Designing a minibinder against the ribosomal processing cysteine protease Prp

The binder covers a mostly helical surface of Prp from endosymbiont GvMRE of Glomus versiforme, where small alanines and glycines lie among larger nonpolar residues and a few polar ones. Nothing here was measured, and every structure and outcome is a computed prediction.

Target sequence: MIKVFYRLHENKKQFKYIKIQGHANSAPKGKDLVCAGISAIVNGVINFLQENYAEFCQISVLPAEIIINCSASNNKNLQLCLQMFFFQLKNVALSYPQYFQFFEKSGNLGNF

Starting binder, 86 residues: GLSPEEFREARRLLLRIHQGMGLSPDVEAALERVADDPDVSDESVRRQIASLRELLRQATDPVDKVALPVMIALLTAYLNGENDSF

Folding the sequences together gives this model.
Amino acid sequence: MIKVFYRLHENKKQFKYIKIQGHANSAPKGKDLVCAGISAIVNGVINFLQENYAEFCQISVLPAEIIINCSASNNKNLQLCLQMFFFQLKNVALSYPQYFQFFEKSGNLGNF
Amino acid sequence: GLSPEEFREARRLLLRIHQGMGLSPDVEAALERVADDPDVSDESVRRQIASLRELLRQATDPVDKVALPVMIALLTAYLNGENDSF
């Protein structure tokens, strides 16, 4: 199961935080494809953000967990990249909904 | 690492996702050539990475700027024999 947690700024459009956690379980052939696609999306986007927007977000990379914290930034181009990233995850989930859960975290607390 | 068959399927998945987002014609054509190339030798994949990096350097469209790094990351993971998990 791949779990996507996210929190929006008060404008309900821009991201404060995105966390991606877990694995698609290694089972049938179609599941291996989902793991490969998600890994490419995550790693491609993380590398791009680290090269171009490292000053505007904090990125944590752990086994089976990625955290993008941009709560202190409203950079327009960073937010566009995050919106596109979220859309990529949603598009995979449309084809393979059994492997994904999306959770919006509400509230204005400083915690993740 | 990815098997050659998993690699072929993953390229097609990424192409489909980004086509739905609205790629520019030149980037779409380049990603299609990569996704459909039966030659998955290290030399071929390295040339594809170099070609996509040049397109990324020139890219101005937001969809292209997201799609190109993603395909490059898949190709790089295949060359390195890396796991398909983050």

The binder meets this surface with its first and fourth helices and its C-terminal tail. Each candidate is built on the running best, initially the starting binder, and compared with it. All substitutions are in the binder.

Candidate 1. Does the L14K variant bind more or less avidly than the running best? Prediction: Less avidly. In the first helix, L14 rests against target G37 and I41. With lysine, the binder has no reliable placement, probably because this nonpolar patch offers nothing to offset a charge.

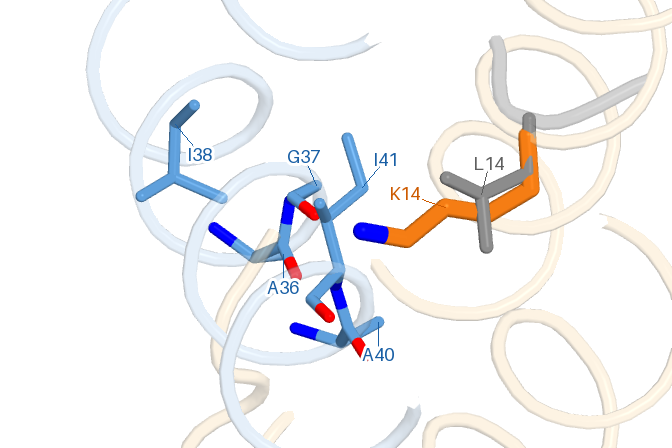
L14K laid onto the earlier pose near target G37 and I41, with the old side chain gray, the new one orange and target residues blue. Each close-up shows one of several predicted models, with close polar atoms joined by dashes; the text counts only contacts that most of the models share.

Candidate 2. Does the L14F variant hold onto the target as well as before? Prediction: No, it holds on less well. Phenylalanine keeps the position nonpolar, yet no dependable pose emerges. Its rigid ring may not fit where leucine meets target G37 and I41, suggesting that shape matters too.

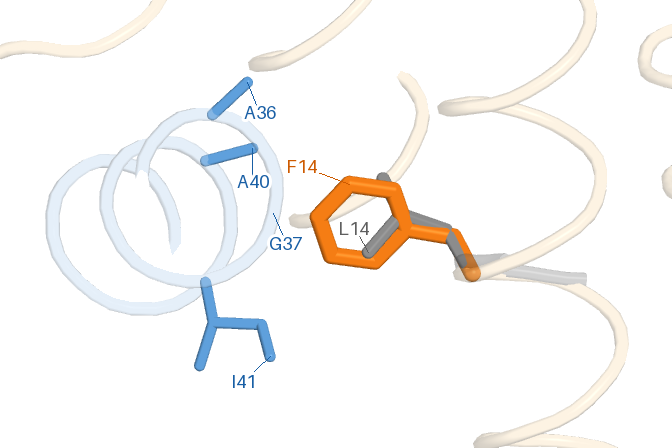
L14F beside target A36, G37, A40 and I41.

Candidate 3. Does D84E compromise binding? Prediction: Yes, binding is compromised. In the tail, D84 lies against target C35 and A36 and makes a backbone hydrogen bond to target S39, close to the like charge of target D32. Glutamate leaves the pose uncertain. It keeps that charge and adds length the site may not accommodate.

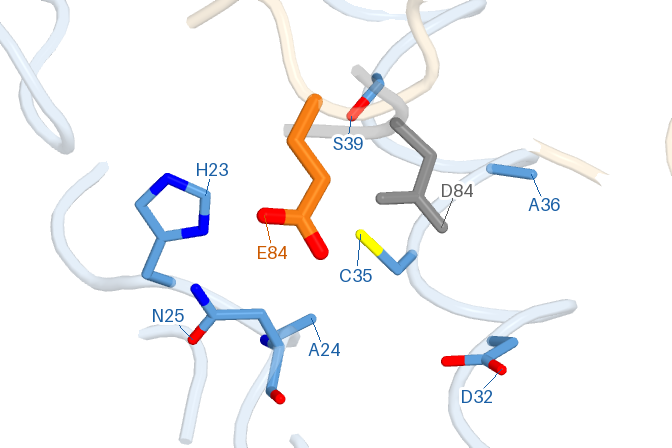
D84E near target D32, C35, A36 and S39.

Candidate 4. Does a variant with V70I and D84E at least match the running best? Prediction: No, it falls short. V70, in the fourth helix, sits on target A40 and I41, and the variant cannot be placed with confidence. Isoleucine might crowd that spot, but D84E is unfavorable alone, so the effect of V70I is unknown.

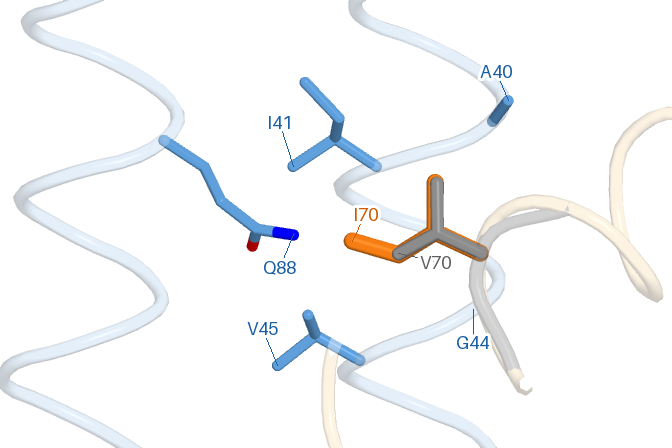
V70I laid onto the earlier pose near target A40 and I41.

Candidate 5. With L2S and L13V, is binding more or less avid? Prediction: Less avid. L2, in the N-terminal loop, covers target A36, while L13 in the first helix meets target L33. The variant finds no convincing pose. Both substitutions trim nonpolar surface, which may loosen this end of the interface, but their effects cannot be separated.

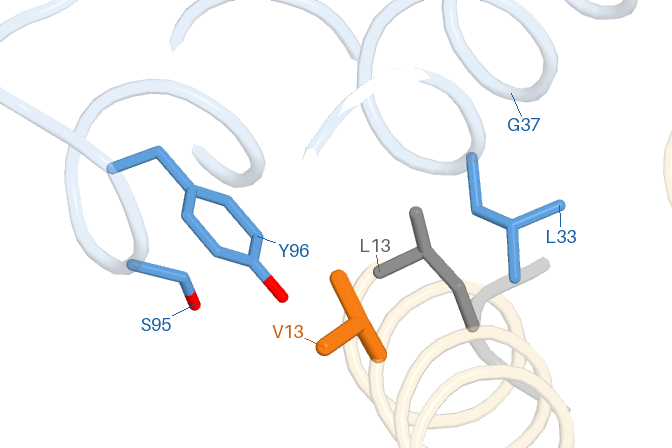
L13V near target L33, G37, S95 and Y96.

Candidate 6. Does the variant with H18N and G22R hold on as well as before? Prediction: Yes, and far better. In the first helix, asparagine keeps histidine's hydrogen bond to target Q88 without its packing. Loop position 22 makes no lasting target contact either way. Binder R16 gains a hydrogen bond to target S95, and binder I17 now meets target G37 and I41, while binder L14 and V66 lose their packing against target I41 and Q88, respectively. The helix may be seated better, though neither substitution can be credited alone. Both are carried forward.

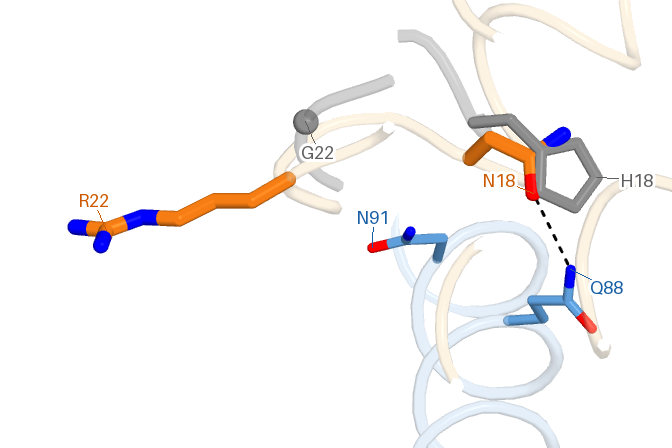
H18N and G22R, with target Q88 and N91.

Candidate 7. Does A73R compromise binding? Prediction: Yes, severely. A73, in the fourth helix, lies against target A40 and N43, and with arginine no credible pose is found. The helices probably approach too closely here for a long, charged side chain.

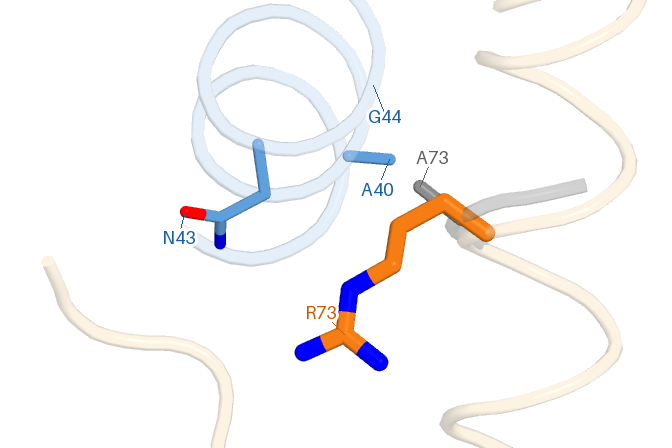
A73R beside target A40, N43 and G44.

Candidate 8. Is the Q58R variant at least as good as the running best? Prediction: Yes, it surpasses it. Position 58 is in the third helix, where neither glutamine nor arginine stays in touch with the target, so contacts do not explain the gain. Q58R joins the running best.

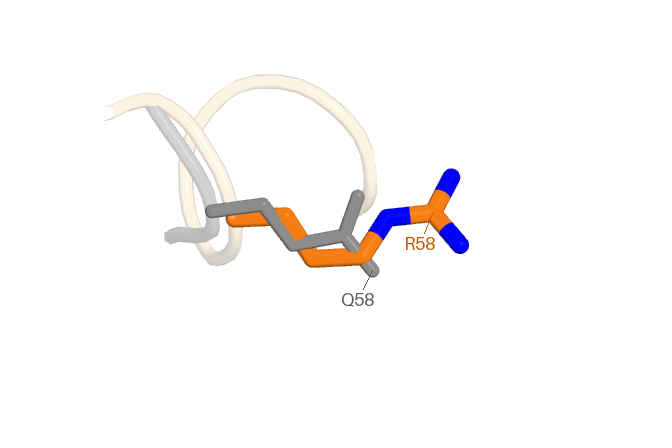
Q58R, with no target residue close enough to be drawn.

Candidate 9. Does the N83P variant bind more or less avidly? Prediction: About equally avidly. N83, in the tail, only brushes target C35, A36 and S39. Proline does likewise and also grazes target G30. Binder D84 gains packing against target D32 and A36 and a backbone hydrogen bond to target S39, without a clear net benefit. The running best keeps N83.

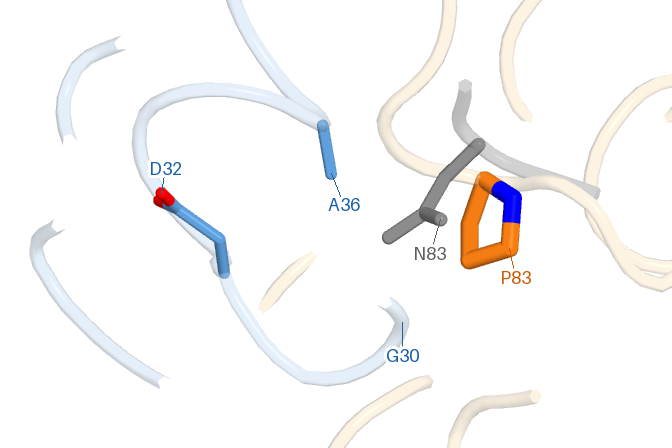
N83P near target G30, D32 and A36.

Candidate 10. Does the F86D variant keep its hold on the target? Prediction: No, it holds on far less well. F86, the C-terminal residue, nestles among target I20, V42, A64 and I66, and its backbone hydrogen-bonds to that of target A64. With aspartate, no trustworthy pose remains. Trading a large ring for a small charged group in this nonpolar pocket likely removes an anchor.

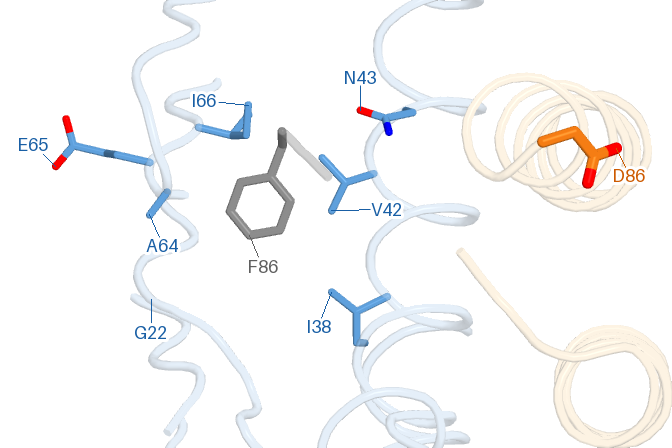
F86D laid onto the earlier pose near target V42, A64 and I66.

Candidate 11. Do M21H and L74R together compromise binding? Prediction: Yes, severely. At loop position 21, histidine keeps methionine's contacts with target M84 and F87 but loses target Q88. In the fourth helix, arginine still meets target A40, as leucine did. Binder L14 gains target A40, but binder E9, R16 and I17 lose contacts with target L33, S95 and G37, respectively. Both substitutions bring polar groups to nonpolar surfaces, and either could be responsible.

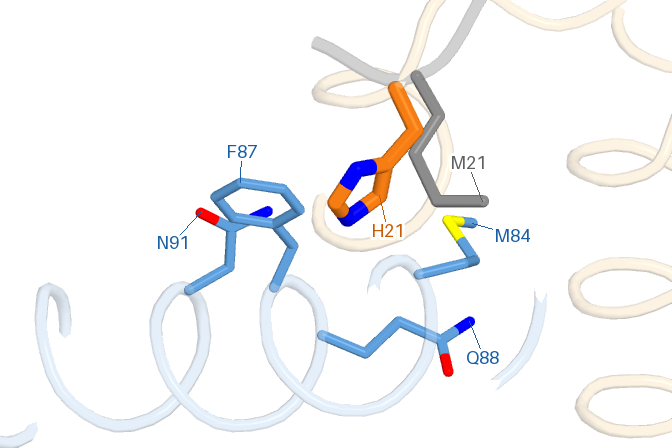
M21H beside target M84, F87 and Q88.

Candidate 12. Does the I17L variant measure up to the running best? Prediction: No, it falls far short. From the first helix, I17 reaches target G37, I41, Q88 and V92 and makes a backbone hydrogen bond to target N91. Leucine is the same size, yet the pose becomes uncertain. The site seems to depend on isoleucine's branching close to the backbone.

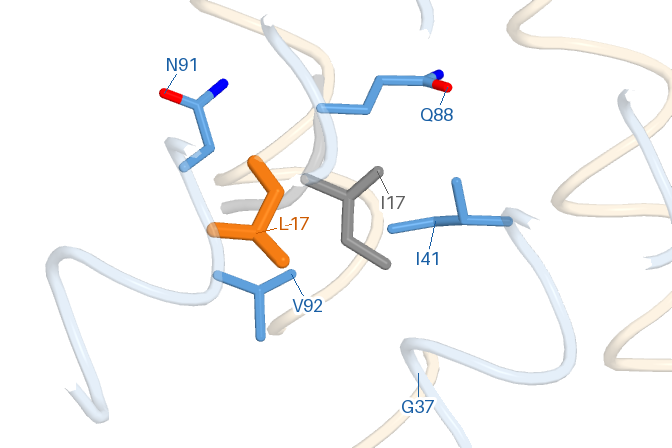
I17L laid onto the earlier pose near target G37, I41, Q88, N91 and V92.

Candidate 13. With N18T and P62I, is binding more or less avid? Prediction: Far less avid. Threonine loses asparagine's hydrogen bond to target Q88. In the fourth helix, isoleucine keeps proline's contact with target L80 and adds target F48 and C81, while binder V66 replaces binder P69 against target F48. The lost bond may outweigh the added packing, but neither substitution is tested alone.

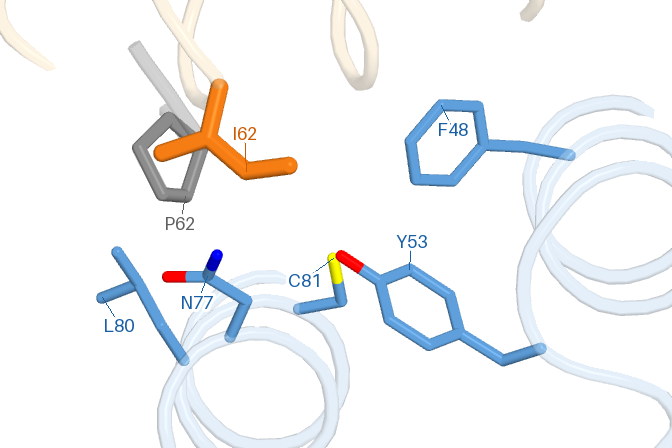
P62I near target F48, L80 and C81.

Candidate 14. Does the variant with A10V and S85P hold on as well as before? Prediction: No, far less well. In the first helix, valine turns alanine's light touch on target L33 into packing against target L33 and A36. In the tail, proline loses serine's backbone hydrogen bonds to target S39 and N43. Binder L14 displaces binder I17 at target G37 and I41, binder R16 loses target S95, and binder E6 nears the like-charged target D32. Proline's missing backbone NH could explain the decline, as could a helix shifted by valine.

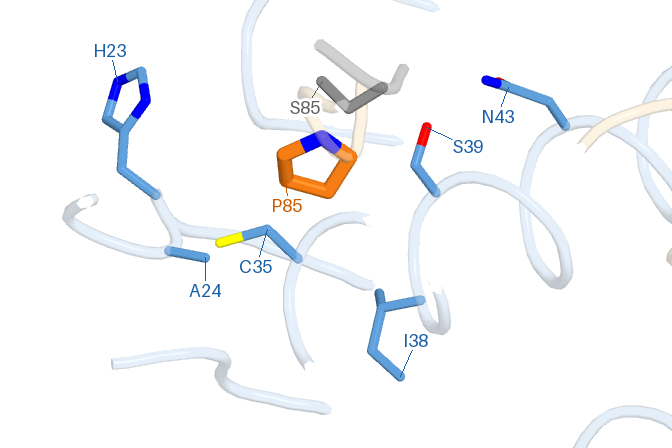
S85P near target C35, I38, S39 and N43.

Candidate 15. Do N18Q and G20Y compromise binding? Prediction: Yes, greatly. The longer glutamine only skims target Q88, losing the hydrogen bond. Loop residue G20 scarcely meets target F87, whereas tyrosine lies against target G44, N47 and F48 and hydrogen-bonds to target E51. These contacts belong to a different pose, so they do not simply add to the old interface. Either substitution could drive the move.

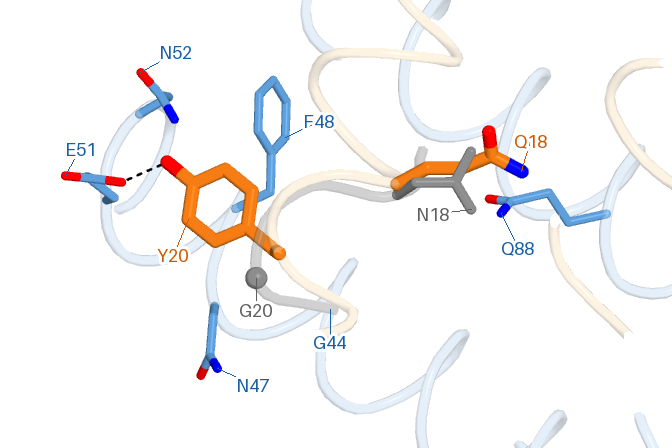
G20Y and N18Q, with the old binder laid onto the new pose, near target N47, F48, E51 and Q88.

Candidate 16. Is the N18V variant at least as good as the running best? Prediction: No, it falls far short. Valine's side chain cannot hydrogen-bond to target Q88, and the binder has no dependable placement. This single substitution supports the inference that the bond matters, since the threonine and glutamine variants also lack it.

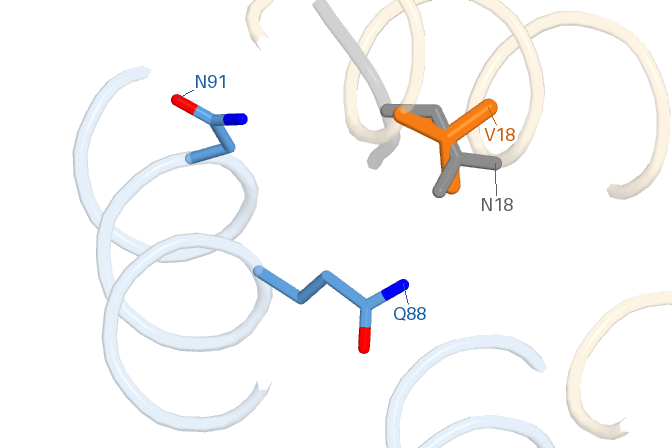
N18V laid onto the earlier pose beside target Q88 and N91.

Candidate 17. Does the P69A variant bind more or less avidly? Prediction: More avidly. In the fourth helix, alanine keeps proline's contact with target F48 but gives up target G44. Binder A10, I17 and N18 gain packing against target L33, N91 and M84, respectively. Binder I17 loses target G37, binder M21 loses target Q88, and binder F86 loses its backbone bond to target A64. Alanine restores a backbone NH, which may let the helix settle more comfortably. P69A is carried forward.

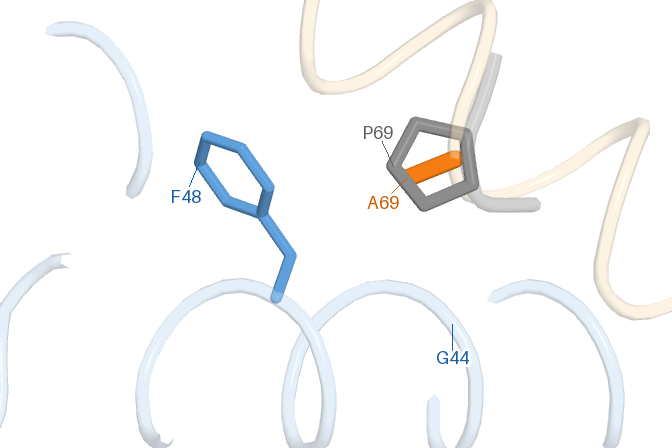
P69A beside target G44 and F48.

Candidate 18. Does the L23W variant hold on as well as before? Prediction: No, far less well. Loop residue L23 has no persistent target contact, and tryptophan only grazes target M84. Binder A10, I17 and N18 lose their packing against target L33, Q88 and M84, respectively, suggesting that the bulky ring disturbs the first helix.

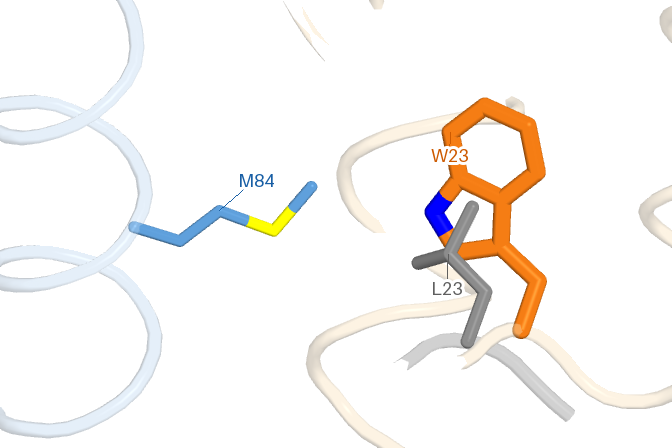
L23W near target M84.

Candidate 19. Does L14I compromise binding? Prediction: Yes, binding is compromised. L14 now only brushes target G37, A40 and I41, and isoleucine no longer reaches target I41. Binder A10 loses target L33, although binder F86 gains target I38. Together with the lysine and phenylalanine results, this suggests that the position suits leucine's particular shape. L14 stays.

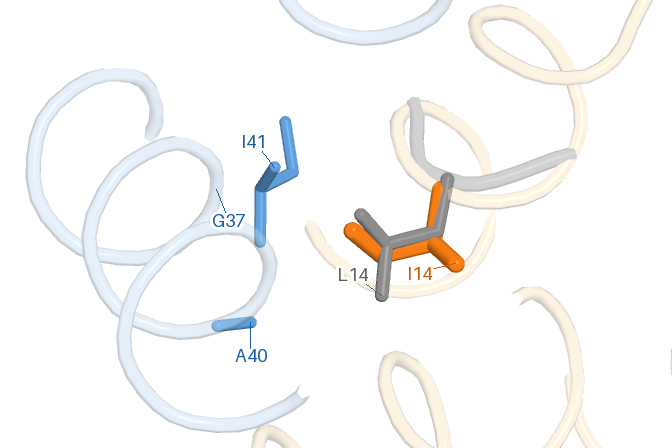
L14I beside target G37, A40 and I41.

The best design overall is candidate 17, which carries H18N, G22R, Q58R and P69A. It has a confidently modelled interface and is predicted to bind far better than the starting binder.

Final binder: GLSPEEFREARRLLLRINQGMRLSPDVEAALERVADDPDVSDESVRRQIASLRELLRRATDPVDKVALAVMIALLTAYLNGENDSF

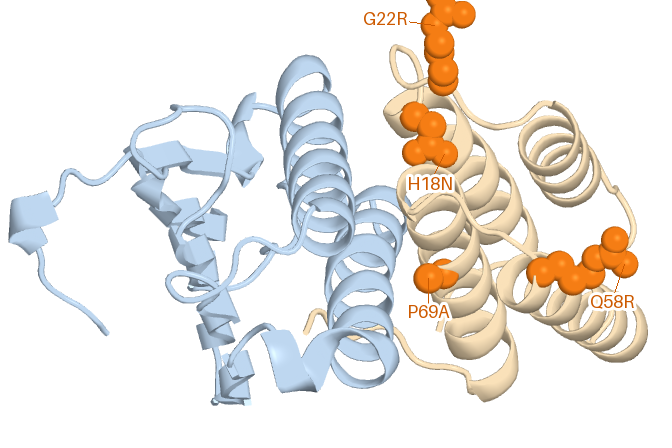
The final complex, with the target pale blue, the binder pale orange and side chains that differ from the start as orange spheres.

For this target, the predictions favor closely fitted nonpolar side chains: isoleucine at binder position 17 against target I41 and V92, leucine beside it at 14, and phenylalanine at 86 in the pocket of target I2, I20, V42 and I66. They favor alanine at binder positions 69 and 73, facing target F48 and A40. Binder L2, L13, M21, V70 and L74 supply further nonpolar cover, though they were changed only in pairs.

Among polar contacts, the predictions favor asparagine at binder position 18, hydrogen-bonded to target Q88, and a tail whose D84 and S85 make backbone hydrogen bonds to target S39. Arginine is favored at binder position 58, for reasons the contacts leave open. They disfavor charges on the nonpolar patches, extra bulk at binder positions 23 and 73, a longer acid at 84, and even swaps between leucine and isoleucine at 14 and 17.